User: What is the target, and where does the binder sit?

Expert: It is a bacterial nicotinamide-nucleotide adenylyltransferase, an enzyme of NAD synthesis. The site spans a helix, neighbouring strands and loops, and the start of the chain. All structures and binding effects here are computed, not measured.

User: Here is the target: MAKPTCVFIGRFQPFHNGHLMVLKGMVKLCDKVKVVIGSSDKSNSKDNPFDIRERKEMIQRALQDENIIPLHDVELLELADDPSDDAWADKCAAKISPCDACWSGDSSVLSLMKTRGIEGREIKEVPGISATEIRKRMSQAGNWQEMVPKAVAQYLFEIEGEQRVAKM

And the starting 70-residue minibinder, our first baseline: QNRYIEALDKFLELFAEAADYDFEEFKEYLRRNFPDMDEDTIERIARAYENGDYDELLDLLVEYLDELEQ

Predicted structure:
């Protein structure tokens, strides 16, 4: 039985330690990993403060710091929002196919992929780590740095991430 | 179904939910979820878990799965 092609679908606002652990498991157990960065057209808002370039940079720096890339086949893909769920699902399915399964913390995403014949698996939140909580702490200059990979924390300071999130 | 997909789900469940398993509880988790795994392999993976070494845990799990494909 060959190792699968696995898909991880998320927004990564920001990329955090829970996301990294998913990717660590995926690169060991899958032959190829596709990471779909959703809401790629959203930025500069409370729920989506970072643009697609910044989110890709976070992921790339984290994976490089962990010696995951270029050793493992990890592809970063972008997907913009769509007011039509069906159009979104068609675009997502076309972008990630062929694949053996997809993982997401968003049950709506999994339901949509199932209607396109793509097996979906739920990712449960790691206790104490969520993108919403990280953004909240960043807006208050609270203690968020340990919730993200070291490379991501460094990058977020480089782009003045706390000030960015606080202004939203 | 695909052993690697199922193992990935088990790993993600453990990482998200099972932070409080002790050594013996984790070995029993392995026996339930990987019924073909021998006790020596269970012991090695459980030791990696006890030490918080998830990279080693995953390496041992992959080694086990690769051997099943032989």
């Amino acid at each position: 039985m060959a190792k699968p092609t696995c898909v991880f679908i998320g927004r990564f606002q920001p990329f955090h330690n829970g996301h990294l652990m998913v990717l660590k498991g995926m690169v060991k157990l899958c032959d190829k990993v596709k990471v779909v960065i959703g809401s790629s057209d959203k930025s500069n808002s409370k729920d989506n403060p970072f643009d697609i370039r910044e989110r890709k940079e976070m992921i790339q720096r984290a994976l490089q710091d962990e010696n995951i890339i270029p050793l493992h086949d990890v592809e970063l893909l972008e997907l913009a929002d769509d007011p039509s769920d069906d159009a979104w699902a068609d675009k997502c399915a076309a972008k990630i196919s062929p694949c053996d399964a997809c993982w997401s913390g968003d049950s709506s995403v999994l339901s949509l992929m199932k209607t396109r014949g793509i097996e979906g698996r739920e990712i449960k939140e790691v206790p104490g780590i969520s993108a919403t909580e990280i953004r909240k702490r960043m807006s208050q200059a609270g203690n968020w740095q340990e919730m993200v990979p070291k490379a991501v924390a460094q990058y977020l300071f480089e782009i003045e991430g706390e000030q960015r999130v606080a202004k939203m | 179904q695909n052993r690697y997909i199922e193992a990935l789900d088990k790993f993600l469940e453990l990482f998200a939910e099972a932070a409080d398993y002790d050594f013996e509880e984790f070995k029993e988790y392995l026996r339930r979820n990987f019924p073909d795994m021998d006790e020596d392999t269970i012991e090695r993976i459980a030791r990696a878990y006890e030490n918080g070494d998830y990279d080693e845990l995953l390496d041992l799990l992959v080694e086990y799965l690769d051997e099943l494909e032989q």

Tell me whether changing the binder's L to Y at position 8 and L to V at position 58 affects binding.

Expert: It seems to: predicted binding weakens. In the binder's first helix, Y8 keeps leucine's contacts with target G25, M26, L29 and W103 and adds a hydrogen bond to V22's backbone. But binder F11 and L12 lose their packing, suggesting the ring crowds the interface. In the fourth helix, the shorter V58 loses target G25.

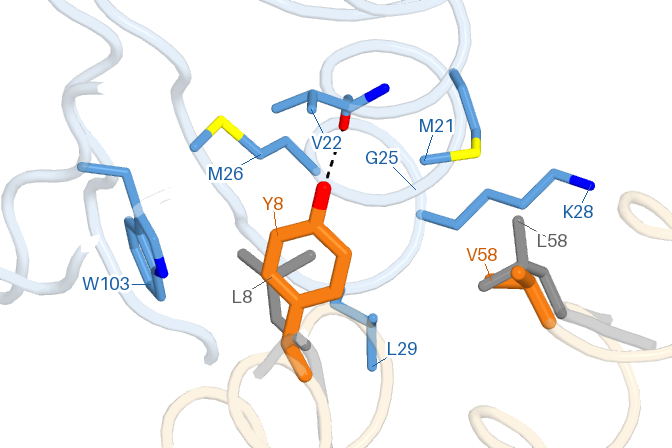
L to Y at position 8 and L to V at position 58 near target G25, K28 and W103, with old side chains gray, new ones orange and target residues blue. Only one of the repeated predictions is pictured each time, with dashes for its possible hydrogen bonds; only those that persist from model to model count as bonds in the text.

User: How do Y to H at position 4 and L to R at position 58 affect the favourability of binding?

Expert: It drops sharply in the prediction, and no reliable bound structure emerges. Y4 had covered target A2, K3, P4 and L29, and L58 had rested against G25 and K28. Histidine offers less hydrophobic surface, and arginine may repel K28.

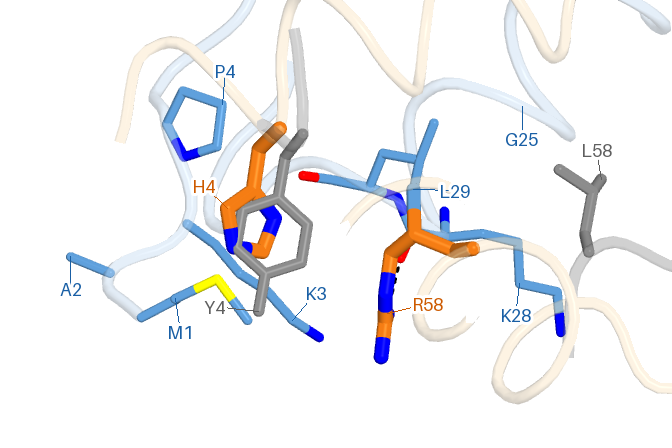
Y to H at position 4 and L to R at position 58, with target P4, K28 and L29.

User: Does the mutant with I to V at position 5 and D to N at position 9 bind more tightly than the baseline?

Expert: No, predicted binding is essentially unchanged. V5 still meets target P4 and W103, trading D100 for A101. N9 loses the salt bridge to target R121 but keeps the hydrogen bond to W103, so that charge seems dispensable.

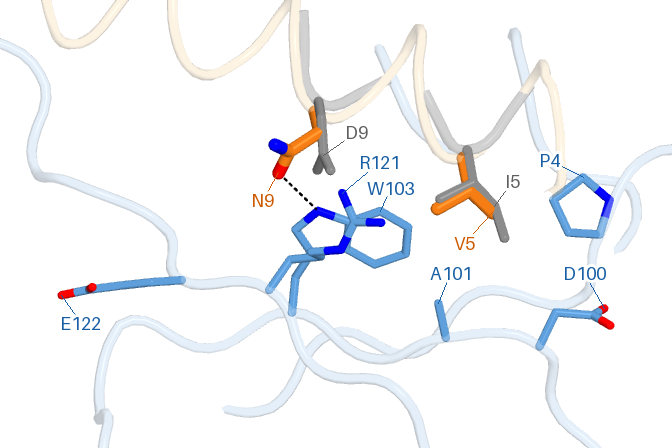
I to V at position 5 and D to N at position 9, with target P4, W103 and R121.

User: Would F to L at position 15 and A to F at position 19 make binding worse or better?

Expert: Better, as modelled, and this mutant becomes the baseline. L15 keeps target M21 but loses V126, while loop residue F19, like the alanine, makes no consistent contact. The contacts don't explain the gain.

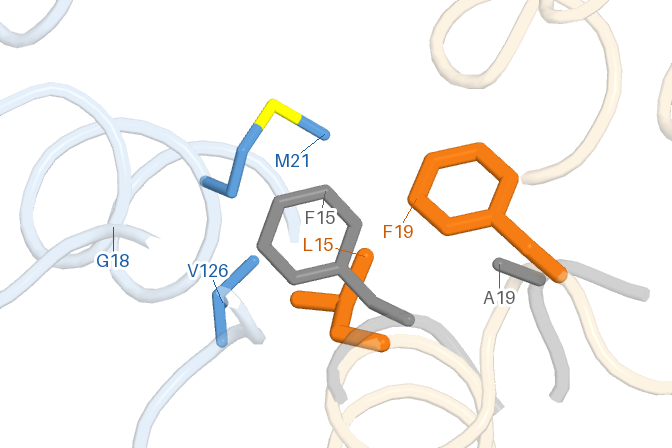
F to L at position 15 and A to F at position 19, with target G18, M21 and V126.

User: Are D to M at position 59 and E to F at position 69 likely to make the binder stickier?

Expert: No, it is predicted to be far less sticky. In the fourth helix, D59 had formed a salt bridge with target K28, and E69 a hydrogen bond with M1's backbone. Neither hydrophobic replacement can do that, and neither keeps a stable contact.

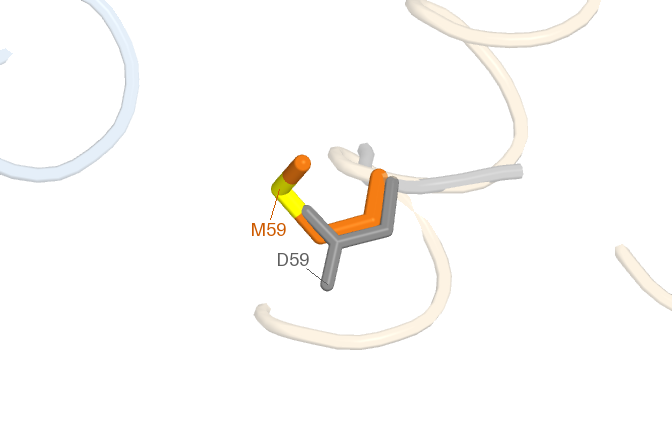
D to M at position 59, with no target residue near enough to draw.

User: Where does the mutant with E to Q at position 6 and D to A at position 55 land?

Expert: Below the baseline in predicted binding. Removing these acids breaks the salt bridges from E6 to target R121 and from D55 to target K24. A55 touches K28 instead, apparently without making up the loss.

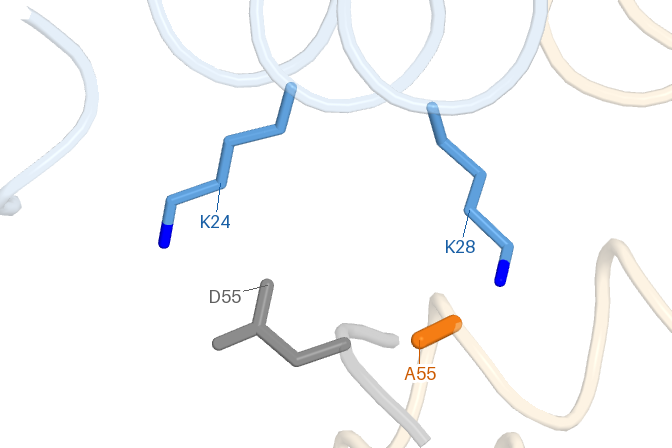
D to A at position 55, with target K24 and K28.

User: Do Y to Q at position 4 and L to I at position 15 affect binding?

Expert: They seem to: modelled binding weakens. Q4 keeps target P4 and L29 but loses K3, and binder N2 lets go of the target's N-terminus. I15 still meets target M21, so the missing ring is the likelier cause.

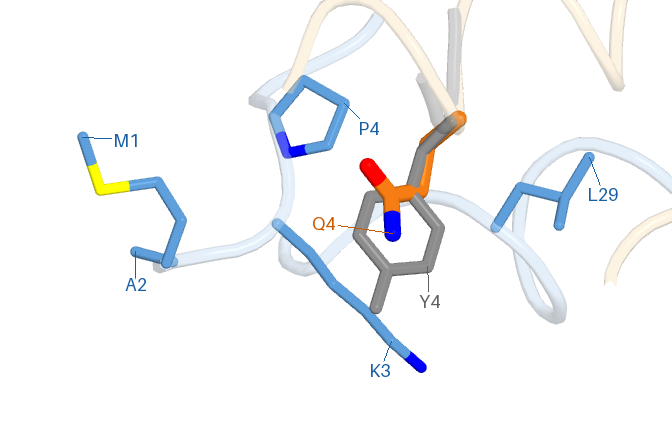
Y to Q at position 4, with target K3, P4 and L29.

User: What do N to E at position 2 and A to K at position 16 do to the favourability of binding?

Expert: It is predicted to go down. N2 had touched target M1 and P4 and hydrogen-bonded to A2's backbone, whereas E2 only grazes R121. K16 lies against target K124, where the alanine had only brushed, possibly bringing like charges together.

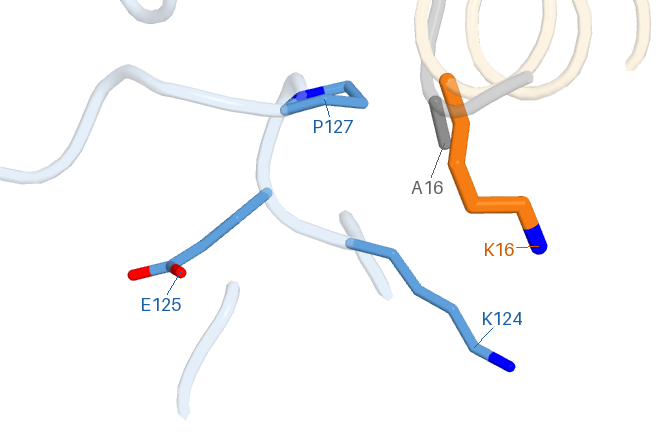
A to K at position 16, with target K124, E125 and P127.

User: Is binding tighter with Q to S at position 1 and L to I at position 12?

Expert: No, it is computed to be about the same. Either residue at position 1 hardly reaches target M1. I12 keeps target V22 and W103 and adds I123, so this hydrophobic patch seems to accept either shape.

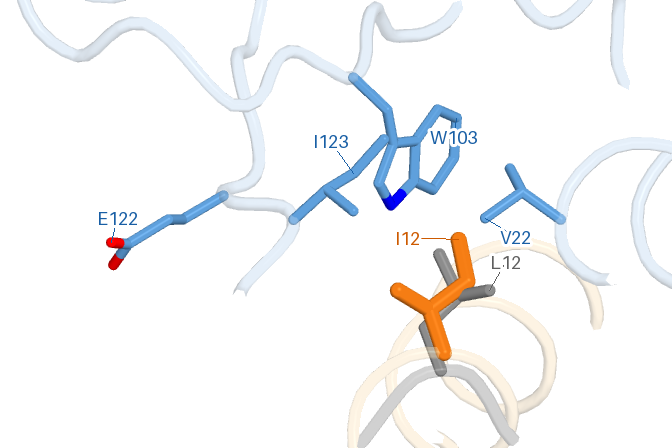
L to I at position 12, with target V22, W103 and I123.

User: Would L to V at position 8 and E to R at position 69 be worse or better?

Expert: Much worse, by prediction. The shorter V8 keeps target L29 and W103 but no longer reaches G25 or M26, and R69 loses glutamate's hold on M1. The binder shifts, and its N2 comes away from the target.

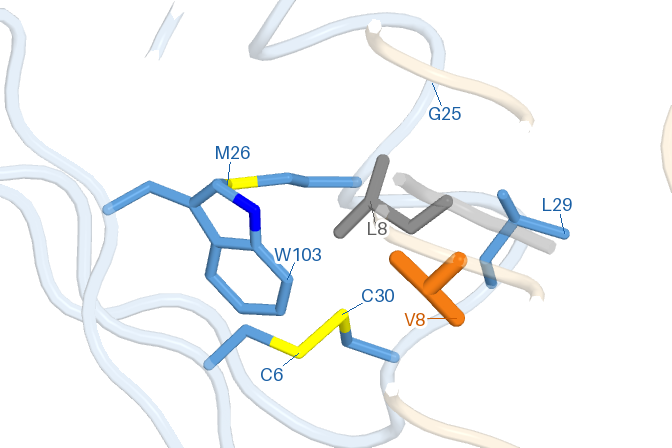
L to V at position 8, with target G25, M26, L29 and W103.

User: Are L to E at position 8 and L to D at position 15 likely to make it stickier?

Expert: No, likely far less sticky, and the prediction settles on no dependable placement. The leucines had covered target M21, M26, L29 and W103. Burying acids against these nonpolar residues would strip away their water without supplying an opposite charge.

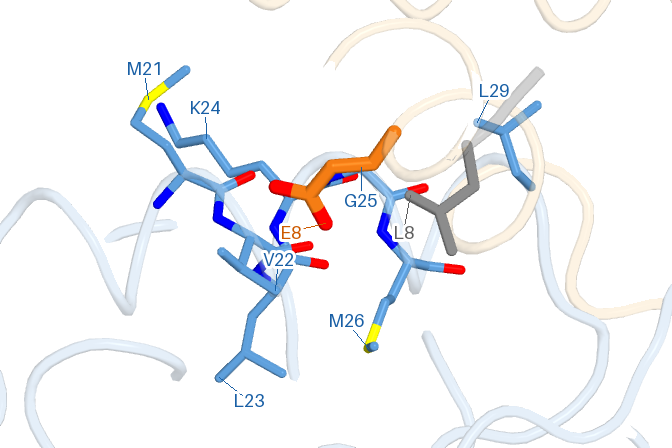
L to E at position 8, overlaid on the baseline's pose, with target G25, M26 and L29.

User: Where do L to F at position 14 and Y to F at position 29 leave the binder?

Expert: On par with the baseline in predicted binding. Neither position, in the first and second helices respectively, holds a contact before or after. Binder D55 loses its salt bridge to target K24 at no apparent cost.

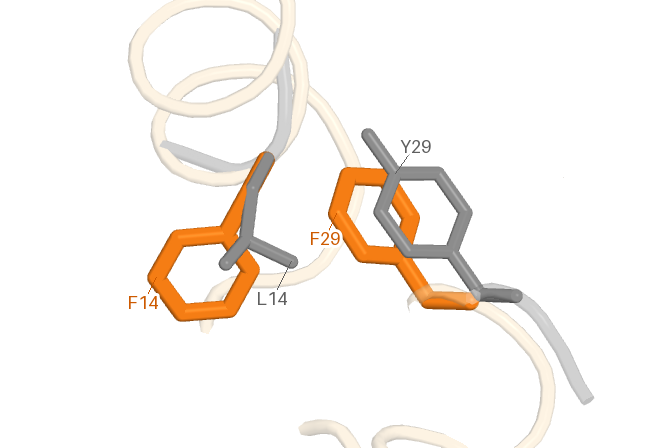
L to F at position 14 and Y to F at position 29, with no target residue near enough to draw.

User: Tell me whether R to I at position 3 and D to Q at position 9 affect binding.

Expert: They seem to: predicted binding improves, and this mutant becomes the baseline. I3 rests against target M1, which arginine only skimmed. Q9 gives up the R121 salt bridge, keeps the W103 hydrogen bond and adds another to target E122's backbone. Asparagine lacked that bond, so glutamine's length may help, though either change could supply the gain.

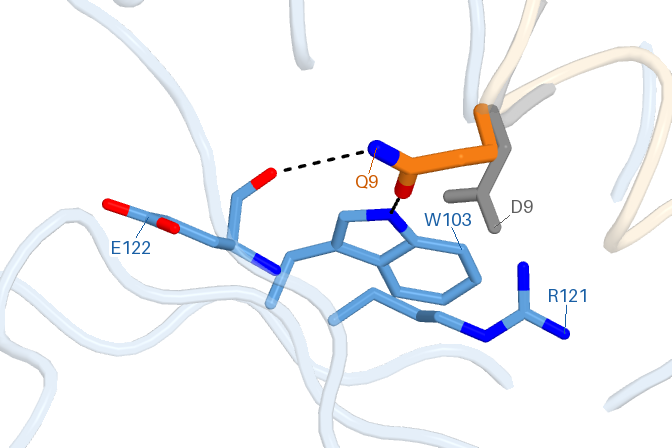
D to Q at position 9, with target W103, R121 and E122.

User: How does favourability respond to Y to G at position 4 and F to P at position 11?

Expert: The computed favourability falls steeply, with no trustworthy bound arrangement. Y4's ring had covered target M1 through P4 and L29, and F11's had covered G25. Both rings go, and glycine and proline probably also destabilize the first helix.

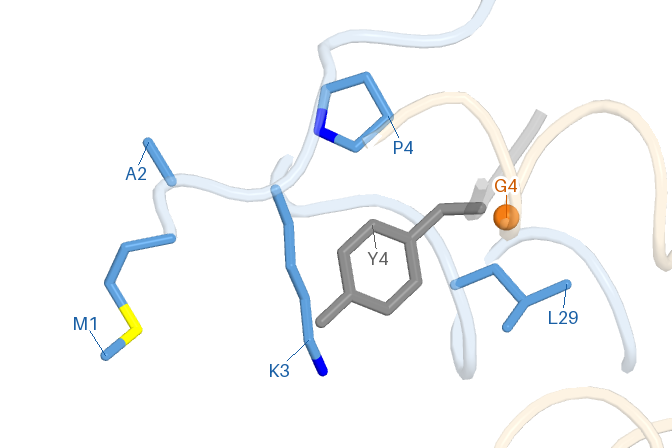
Y to G at position 4, with target M1, P4 and L29.

User: Does the mutant with Y to F at position 4 and L to D at position 58 bind more tightly?

Expert: No, predicted binding is weaker. F4 keeps all of tyrosine's neighbours, and D58 still touches target K28 and L29, so the contacts don't explain it. Aspartate may suit L29 poorly, but tyrosine's hydroxyl could matter too.

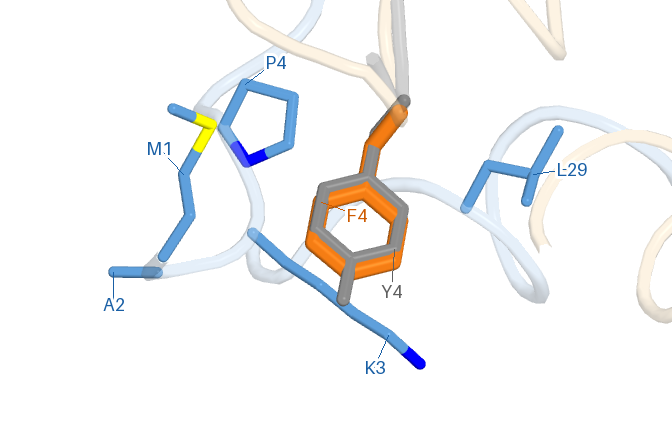
Y to F at position 4, with target M1, P4 and L29.

User: Would E to V at position 6 and L to Y at position 8 make it worse or better?

Expert: Far worse, as modelled. V6 loses the salt bridge to target R121. Y8 again hydrogen-bonds to target V22's backbone, but binder Q9 loses its bond to E122, perhaps displaced by the larger ring.

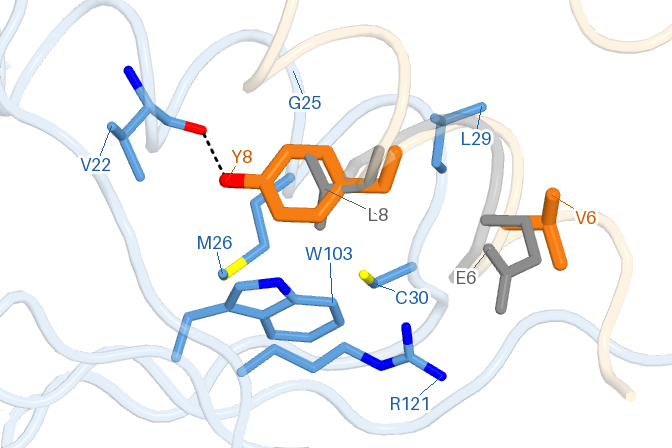
E to V at position 6 and L to Y at position 8, with target V22, W103 and R121.

User: Are Y to L at position 4 and D to L at position 55 likely to make it stickier?

Expert: No, it is expected to be much less sticky. L4 loses target A2, and binder N2 and L8 lose target M1 and L29 respectively. L55 touches target K24 as well as K28, but lacks aspartate's charge to complement those lysines.

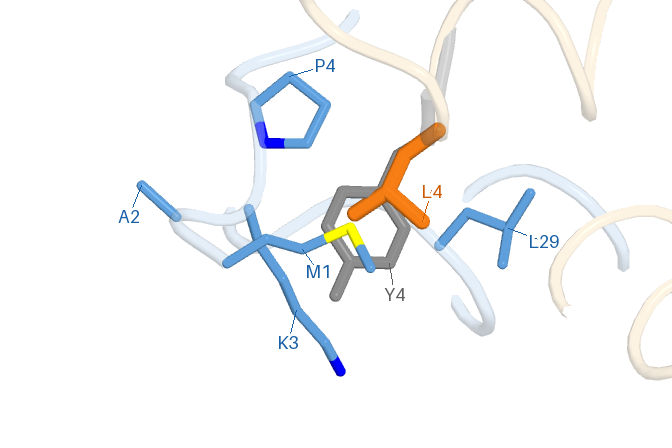
Y to L at position 4, with target A2, P4 and L29.

User: Where does the mutant with F to M at position 11 and D to I at position 59 land?

Expert: Far below the baseline in predicted binding. M11 only brushes target G25, whose lack of a side chain may favor a flat ring. I59 loses the salt bridge to target K28, as methionine did there.

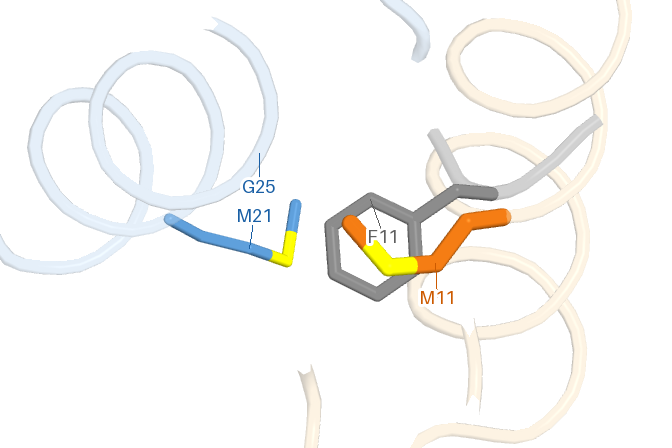
F to M at position 11, with target M21 and G25.

User: Which design is best overall, and what does this target want?

Expert: The best carries R to I at position 3, D to Q at position 9, F to L at position 15 and A to F at position 19. It is predicted to bind far better than the start, and in its confidently modelled interface F19 does reach target V126 and P127.

Its sequence is: QNIYIEALQKFLELLAEAFDYDFEEFKEYLRRNFPDMDEDTIERIARAYENGDYDELLDLLVEYLDELEQ

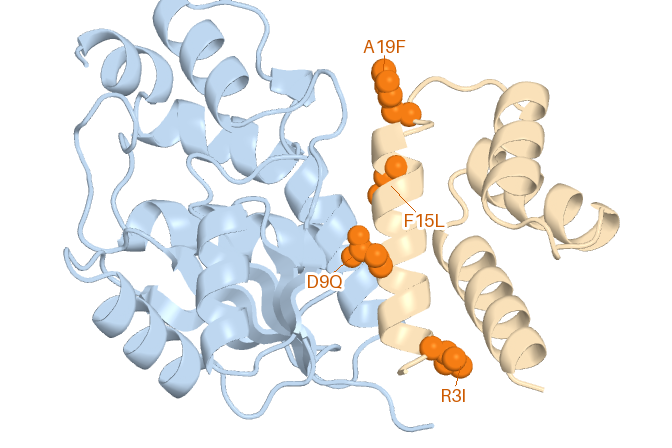
The whole final complex, with the target pale blue, the binder pale orange and side chains differing from the start as orange spheres.

Changes came in pairs, so individual roles are inferences. The predictions favor a hydrophobic face on the binder's first helix: I3 and Y4 at the target's N-terminus, L8 against M26, L29 and W103, F11 over G25, and L15 on M21, with some latitude among aliphatic residues at positions 5 and 12. The fourth helix adds L58 beside target K28 and L29.

Around that face, they favor N2 near target P4, Q9 hydrogen-bonding to W103 and E122, and acids at positions 6, 55, 59 and 69, especially E6 facing target R121 and D59 facing K28. They disfavor resizing L8, replacing Y4, putting charges on the hydrophobic face, trading those acids for hydrophobic residues, and placing glycine or proline in the first helix.